# Substitutions in a nanobody against a bacterial thioredoxin-like protein

A surface that mixes charged side chains with small hydrophobic ones poses an awkward chemical problem. A binder must fit closely enough to shield the nonpolar patches from water, while leaving each nearby charge either solvated or paired. The target here, a bacterial thioredoxin-like fold domain-containing protein, presented such a surface across its helices and a neighboring strand.

Target sequence: MLSIKVLGPGCANCRKLEEVAREAVAATGVEAEIFKVTDMQQIIAYDVLKTPGLVINEKLVSSGRIPTPVSVAEWIRAAG

Starting nanobody sequence: EVQVVESGGGLVQPGGSLRLSCAASGFSFSETRYVLAWYRQAPGNQHERVAIIYKSGSADYRDSVKGRFTISRDNAKNTGYLQMNSLKSEDTAVYYCATGLYEGGTRIEVKRYWGQGTQVTVSS

Predicted starting complex, target first:
């Protein structure tokens, strides 16, 4: 089961990133769980300087932007 | 019930073009969270994905078809398309439309639906 974390305080960009991640999971066929991480101490622990952040299997793969669903799908396949 | 039905296959010469259609029923492109893809299968091979379109309109393609194939959709007709140009003999296969309907929550649940396929034959 792949673990995906969306880091940020729940802003509009954070919600958009969550939808991109869900769409990418659906496109890859990988089984995954998506978690929202809003606690700032936990967010900082991933060395995120700018939200929203995207973590796949405990590796920060993106921060401060909303990647394309194509890119997220590639990262998901690489981790699974 | 959710269904996708392919049409538009046929026999074409190398360098020719075909446009495949994927008529969807049982869900709406405009109101449903979904991904839509085209797969193909040649005899003796496993299915391979040739194109996928995301609801944003972003698309991704298998390297062997990039620049020749274009995936698209028409929400008003609830129909997806695969425009195939510059066809080669190695494009000969049964082409399948597939969709994945997904929902929210912590675990991602995807229900997948396949059509019956449409034959594309590229032969001189």
């Amino acid at each position: 089961m792949l673990s995906i974390k969306v880091l940020g305080p729940g802003c509009a960009n954070c919600r958009k990133l969550e939808e991109v991640a869900r769409e990418a999971v659906a496109a890859t066929g990988v089984e995954a769980e998506i978690f929202k991480v809003t606690d700032m101490q936990q967010i900082i622990a991933y060395d995120v300087l700018k939200t929203p952040g995207l973590v796949i299997n405990e590796k920060l793969v993106s921060s401060g932007r909303i990647p394309t669903p194509v890119s997220v799908a590639e990262w998901i396949r690489a981790a699974g | 019930e959710v269904q996708v039905v392919e049409s538009g296959g046929g026999l074409v010469q190398p360098g020719g073009s075909l446009r495949l259609s994927c008529a969807a029923s049982g869900f709406s492109f405009s109101e449903t969270r979904y991904v839509l893809a085209w797969y193909r299968q040649a005899p003796g091979n496993q299915h391979e994905r040739v194109a996928i379109i995301y609801k944003s309109g972003s698309a991704d393609y298998r390297d062997s078809v990039k620049g020749r194939f274009t995936i698209s959709r028409d929400n008003a007709k609830n129909t997806g398309y695969l425009q195939m140009n510059s066809l080669k003999s190695e494009d000969t296969a049964v082409y399948y439309c597939a969709t994945g309907l997904y929902e929210g929550g912590t675990r991602i649940e995807v229900k997948r639906y396949w059509g019956q396929g449409t034959q594309v034959t590229v032969s001189s």

All structures were predicted, and all changes in binding were computed from them rather than measured. Residues are numbered sequentially along each chain, without an antibody numbering scheme.

The site centered on a target helix carrying E19, R22, E23, A26 and A27, which all three of the binder's complementarity-determining regions (CDRs) touched. CDR2 also reached target P69 and V70, while CDR3 ran alongside the target strand from A32 to F35. In each round, a script made substitutions in the running best, initially the starting design.

## Round 1: R33I

R33I in CDR1 caused a large predicted loss. The binder's arginine had formed a salt bridge with target E19, despite lying near the like charge of target R22. Isoleucine could not form that bridge, a plausible reason for the loss, although the variant could not be placed reliably on the target.

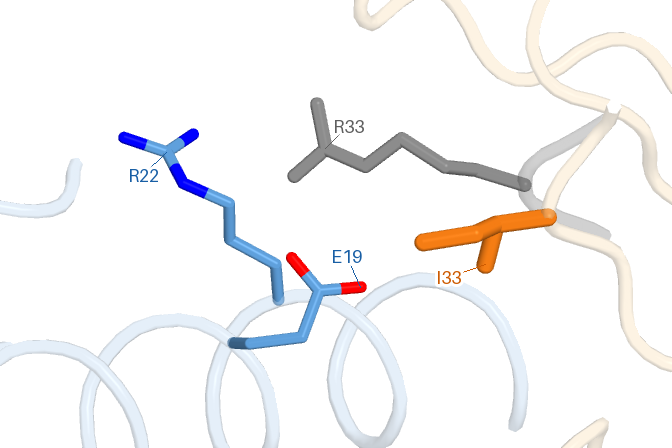
R33I is laid onto the earlier pose beside target E19 and R22, with the old side chain gray, the new one orange and target residues blue. In every panel, a dashed line is a polar contact in that particular model; the text follows the consensus of the predictions, so the two can differ.

## Round 2: R33Y+Y54R

A large predicted loss also followed R33Y+Y54R. Besides removing the salt bridge, the pair put a charge in place of a CDR2 ring that had rested against target E23, A27, P69 and V70. Either change could have hurt, and the modelled complex was too uncertain to show new contacts.

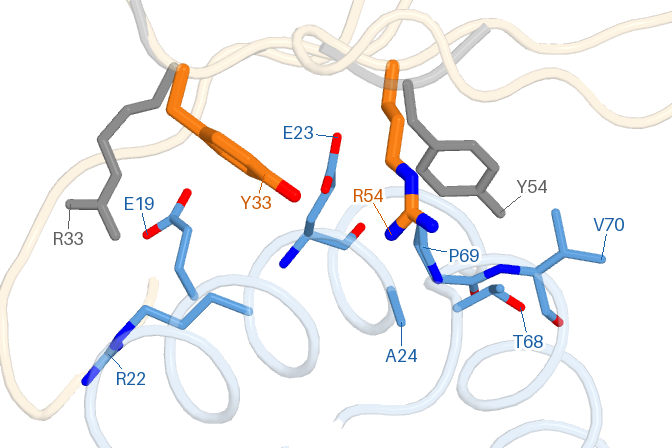
R33Y+Y54R is overlaid on the earlier pose near target E19, R22, E23, P69 and V70.

## Round 3: V35S+Y54F

V35S+Y54F produced a large predicted loss. Binder V35 in CDR1 had covered target A26 and A27, whose methyl groups should suit valine better than a small, polar serine. Y54F kept the ring and removed only its hydroxyl. No dependable arrangement emerged, and this round alone could not separate the two effects.

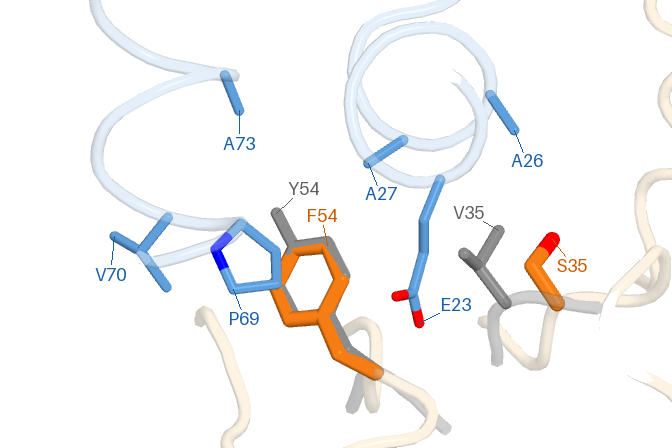
V35S+Y54F is shown with target E23, A26, A27, P69, V70 and A73.

## Round 4: Y102R+T106I

The CDR3 pair Y102R+T106I gave a large predicted loss. Binder Y102 had lain across target R22, E23 and A26 and hydrogen bonded to E19. Binder T106 had touched target E33 and F35 and paired backbones with I34. The new contacts were unresolved, but exchanging a broad ring for a positive charge beside target R22 may have been costly.

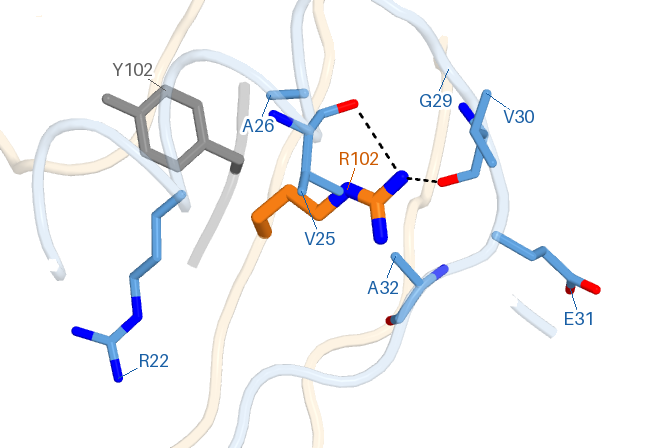
Y102R is shown with target residues including R22, V25 and A26.

## Round 5: S56M

S56M in CDR2 left predicted binding essentially unchanged. Serine had only grazed target E23 and P69, whereas methionine lay against E19, V20 and E23 and bonded to E23 through its backbone. Binder G104 also gained a backbone hydrogen bond to target R22. These added contacts brought no evident benefit, so the starting design remained the running best.

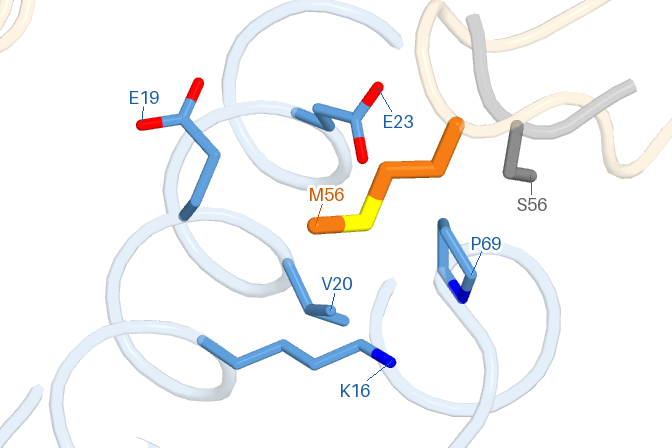
S56M appears with target K16, E19, V20, E23 and P69.

## Round 6: E103T

E103T in CDR3 brought a predicted gain and was carried forward. The glutamate had made little contact with target R22, but now the backbones of binder T103 and G104 both hydrogen bonded to it. Binder Y102 lost its hydrogen bond to target E19.

Threonine may have favored a loop shape that presented backbone carbonyls to the arginine. The G104 bond alone was an unlikely explanation, since it had also appeared in round 5.

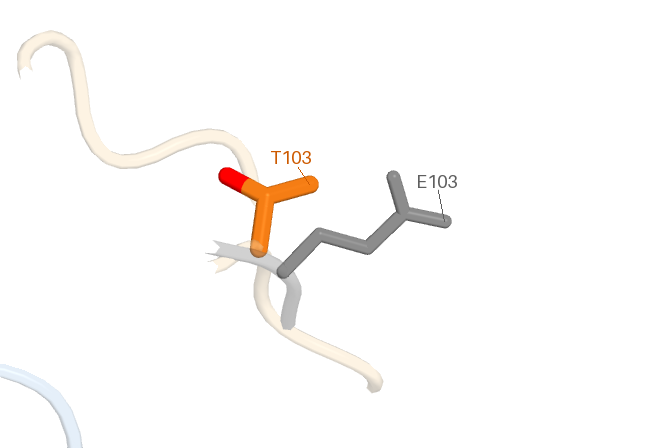
E103T is shown with no target residue near enough to be drawn.

## Round 7: L36M+Y54F

With L36M+Y54F, predicted binding stayed about level, and neither substitution was kept. Binder position 36 in CDR1 made no persistent target contact before or after, and F54 touched target E23, A27 and P69 just as tyrosine had. The hydroxyl therefore seemed dispensable, which made V35S the likelier cause of the loss in round 3.

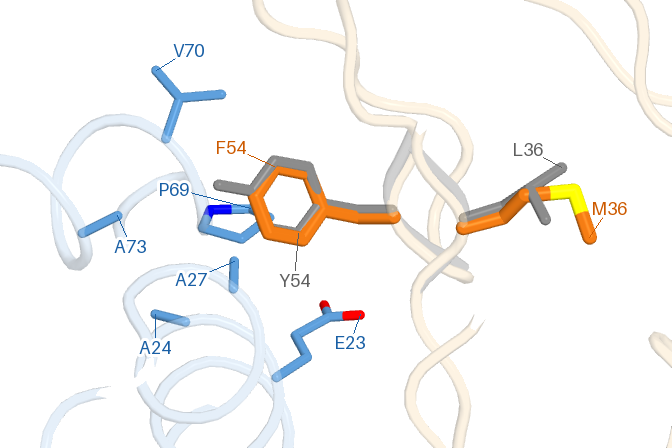
L36M+Y54F is shown with target E23, A24, A27, P69, V70 and A73.

## Round 8: K55R+V110M

Combining K55R+V110M led to a large predicted loss. Binder K55 in CDR2 had hydrogen bonded to target E23 through its backbone, and binder V110 in CDR3 had touched target A26. Both replacements preserved chemical character while changing size and shape. Without a trustworthy model of the complex, the contacts could not explain the result.

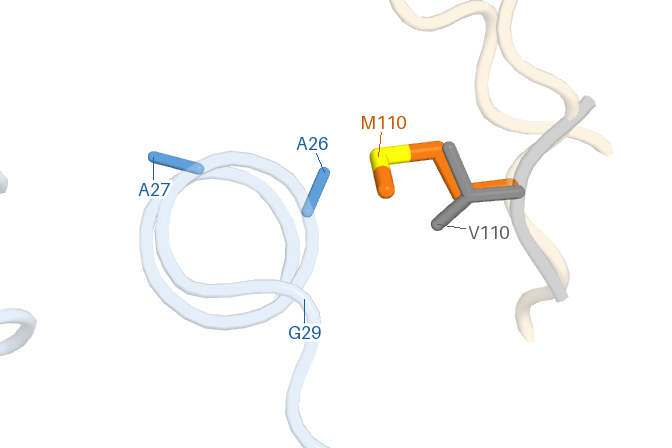
V110M is superimposed on the earlier pose near target A26, A27 and G29.

## Round 9: Y102W

Y102W alone was enough for a large predicted loss. The binder's tyrosine had fitted against target R22, E23 and A26, whereas the tryptophan variant had no well-defined placement. Aromatic character was apparently insufficient here, perhaps because the larger indole could not occupy the same space along the helix.

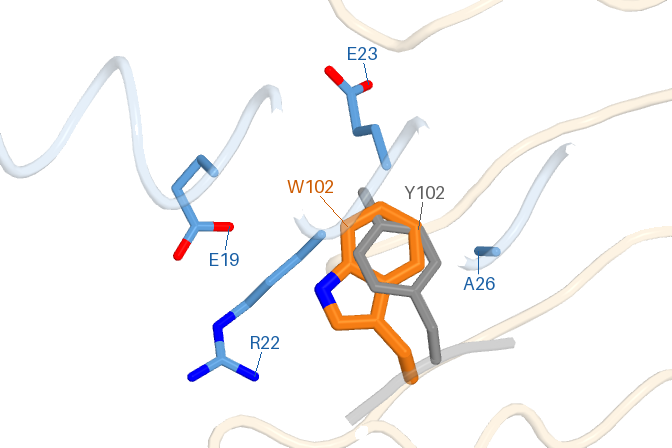
Y102W appears beside target E19, R22, E23 and A26.

## Round 10: K55H+R107S

The result of K55H+R107S was a large predicted loss. Binder K55 had supplied a backbone bond to target E23, and binder R107 in CDR3 had leaned on target M1. Removing two positive charges near a glutamate-rich surface may have weakened attraction, but the variant's geometry was uncertain and neither substitution was tested alone.

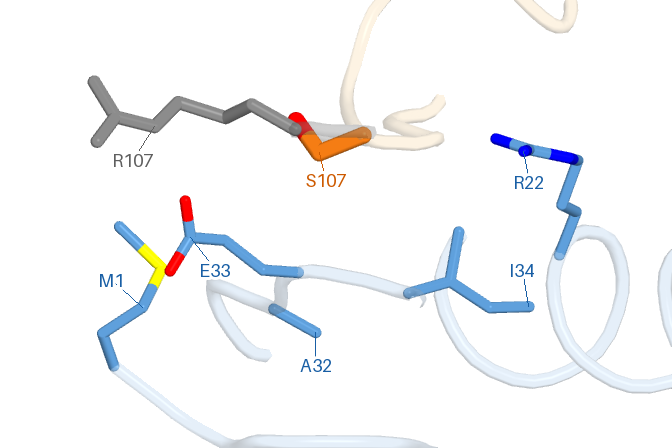
R107S is laid onto the earlier pose with target M1, R22, A32, E33 and I34.

## Round 11: R33Y

On its own, R33Y incurred a large predicted loss. Tyrosine could not replace the salt bridge to target E19, and no convincing alternative fit appeared. With both isoleucine and tyrosine faring poorly, the simplest inference was that the charge pair outweighed any repulsion from target R22.

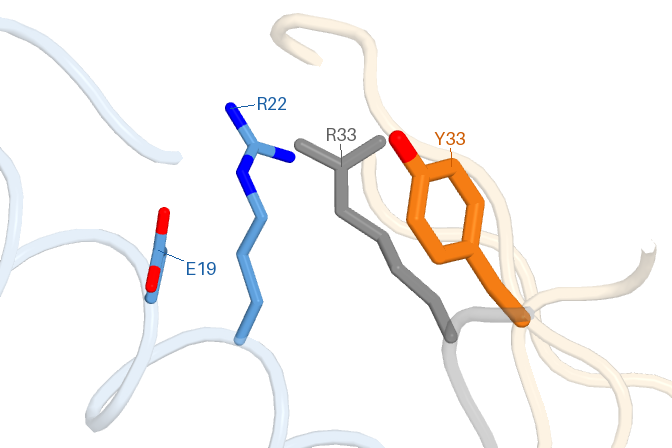
R33Y is shown beside target E19 and R22.

## Round 12: A59T+G100T

A59T+G100T delivered a large predicted gain and became the running best. Binder position 59 in CDR2 only brushed target V70 with either side chain. In CDR3, G100 had lacked a stable contact, while T100 rested on target A26. Binder R112 lost its hydrogen bond to the backbone of that same alanine.

Threonine may have filled a gap that glycine left over the helix, or stiffened the loop. The contacts pointed toward G100T, but no variant isolated it.

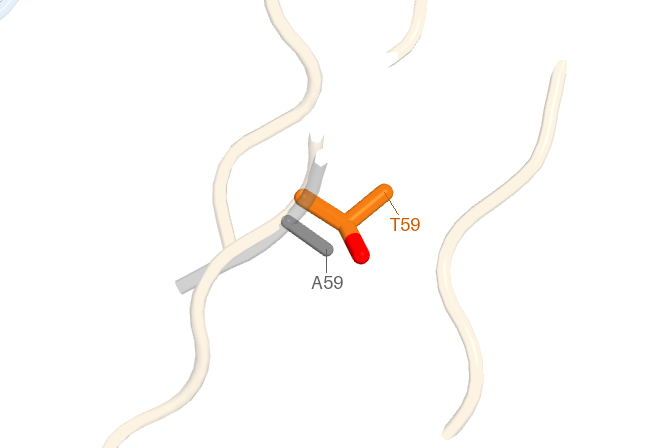
A59T is shown with no target residue within drawing distance.

## Round 13: S56D+V110H

S56D+V110H resulted in a large predicted loss. In the running best, binder S56 had hydrogen bonded to target E23 through both backbone and side chain, and binder V110 had covered target A26. Aspartate may have repelled the glutamate, and polar histidine may have suited the alanine poorly. The predicted structure was too doubtful to confirm either idea.

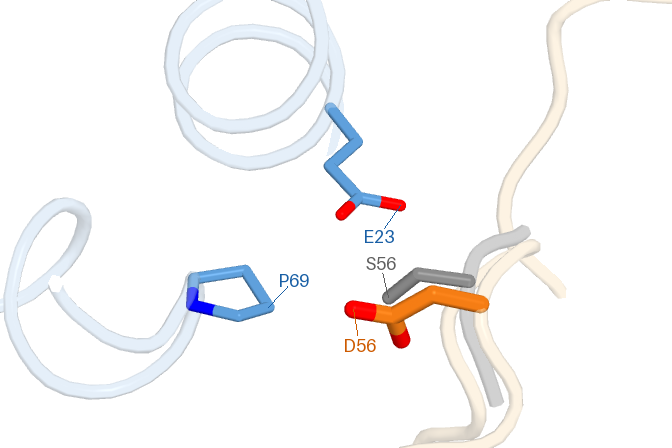
S56D is overlaid on the earlier pose beside target E23 and P69.

## Round 14: V35T+K55V

For V35T+K55V, the predicted loss was large. Threonine introduced a hydroxyl where binder V35 had met target A26, echoing the polar substitution of round 3. At binder position 55, branched valine may have disturbed the backbone that bonded to target E23. The variant's own contacts could not be established.

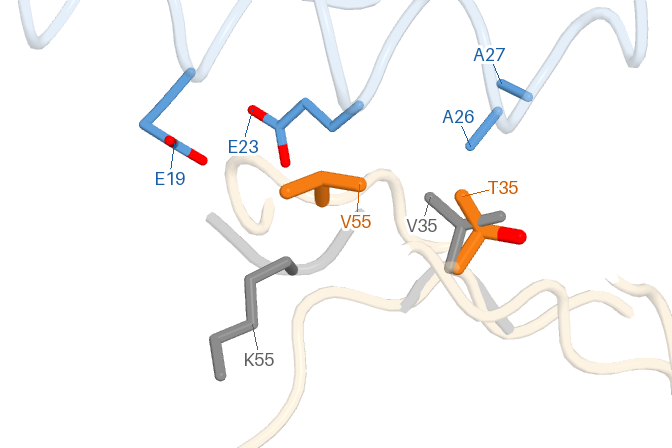
V35T+K55V is placed on the earlier pose with target E19, E23, A26 and A27.

## Round 15: S58V+V110M

S58V+V110M yielded a predicted gain, and both were kept. Binder position 58 in CDR2 still touched target P69, now with a nonpolar side chain. Binder M110 retained valine's contact with target A26 and extended to V25 and G29.

Either substitution could have improved hydrophobic coverage. The result also cast suspicion on K55R in round 8, although the running best had changed in between.

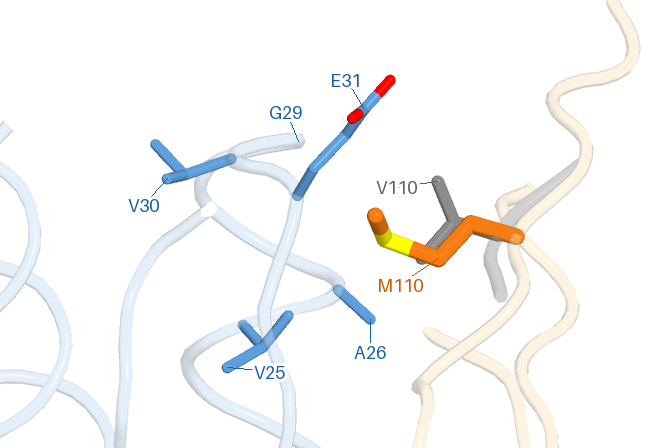
V110M appears with target V25, A26, G29, V30 and E31.

## Round 16: D60Q+Y102R

D60Q+Y102R suffered a large predicted loss and was discarded. Binder D60 in CDR2 had touched target V70, and binder Y102 had covered target R22, E23 and A26. No reliable complex was obtained. The loss matched the other replacements of Y102, leaving the effect of D60Q unknown.

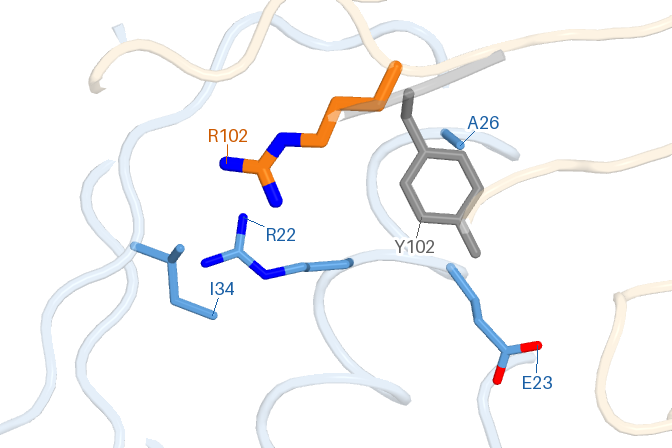
Y102R is laid onto the earlier pose with target R22, E23, A26 and I34.

## The overall best: S58V+A59T+G100T+E103T+V110M

The design from round 15 ranked highest, with a confidently modelled interface and a large predicted gain over the start.

Final sequence: EVQVVESGGGLVQPGGSLRLSCAASGFSFSETRYVLAWYRQAPGNQHERVAIIYKSGVTDYRDSVKGRFTISRDNAKNTGYLQMNSLKSEDTAVYYCATTLYTGGTRIEMKRYWGQGTQVTVSS

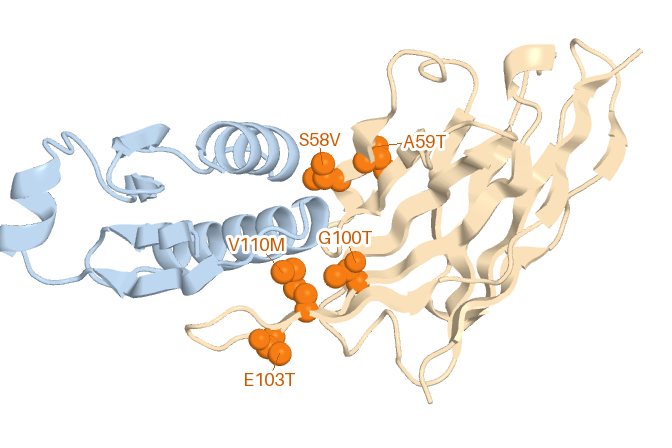
The whole final complex shows the target in pale blue and the binder in pale orange, with side chains that differ from the start as orange spheres.

## What this target wants from a binder

The predictions favored close, largely nonpolar coverage around target A26 and A27, supplied by binder V35, I52, T100 and M110. Beside these, they favored tyrosine at 102 and an aromatic ring at 54, where phenylalanine also appeared acceptable. Binder V58 extended the coverage over target P69.

For the charged residues, the favored design paired binder R33 with target E19, offered target E23 the binder's K55 backbone and S56, and met target R22 with the backbone of binder residues 103 to 105. Threonine was preferred to glutamate at 103. Binder T106 and I108 paired backbones with the target strand.

The predictions argued most directly against uncharged replacements for binder R33 and against tryptophan at 102. Evidence from paired substitutions also discouraged arginine at 102, polar residues at 35 or 110, an acid at 56 and replacing K55. Extra contacts alone did not ensure a predicted gain, and the favored changes left the existing salt bridge and aromatic contacts in place.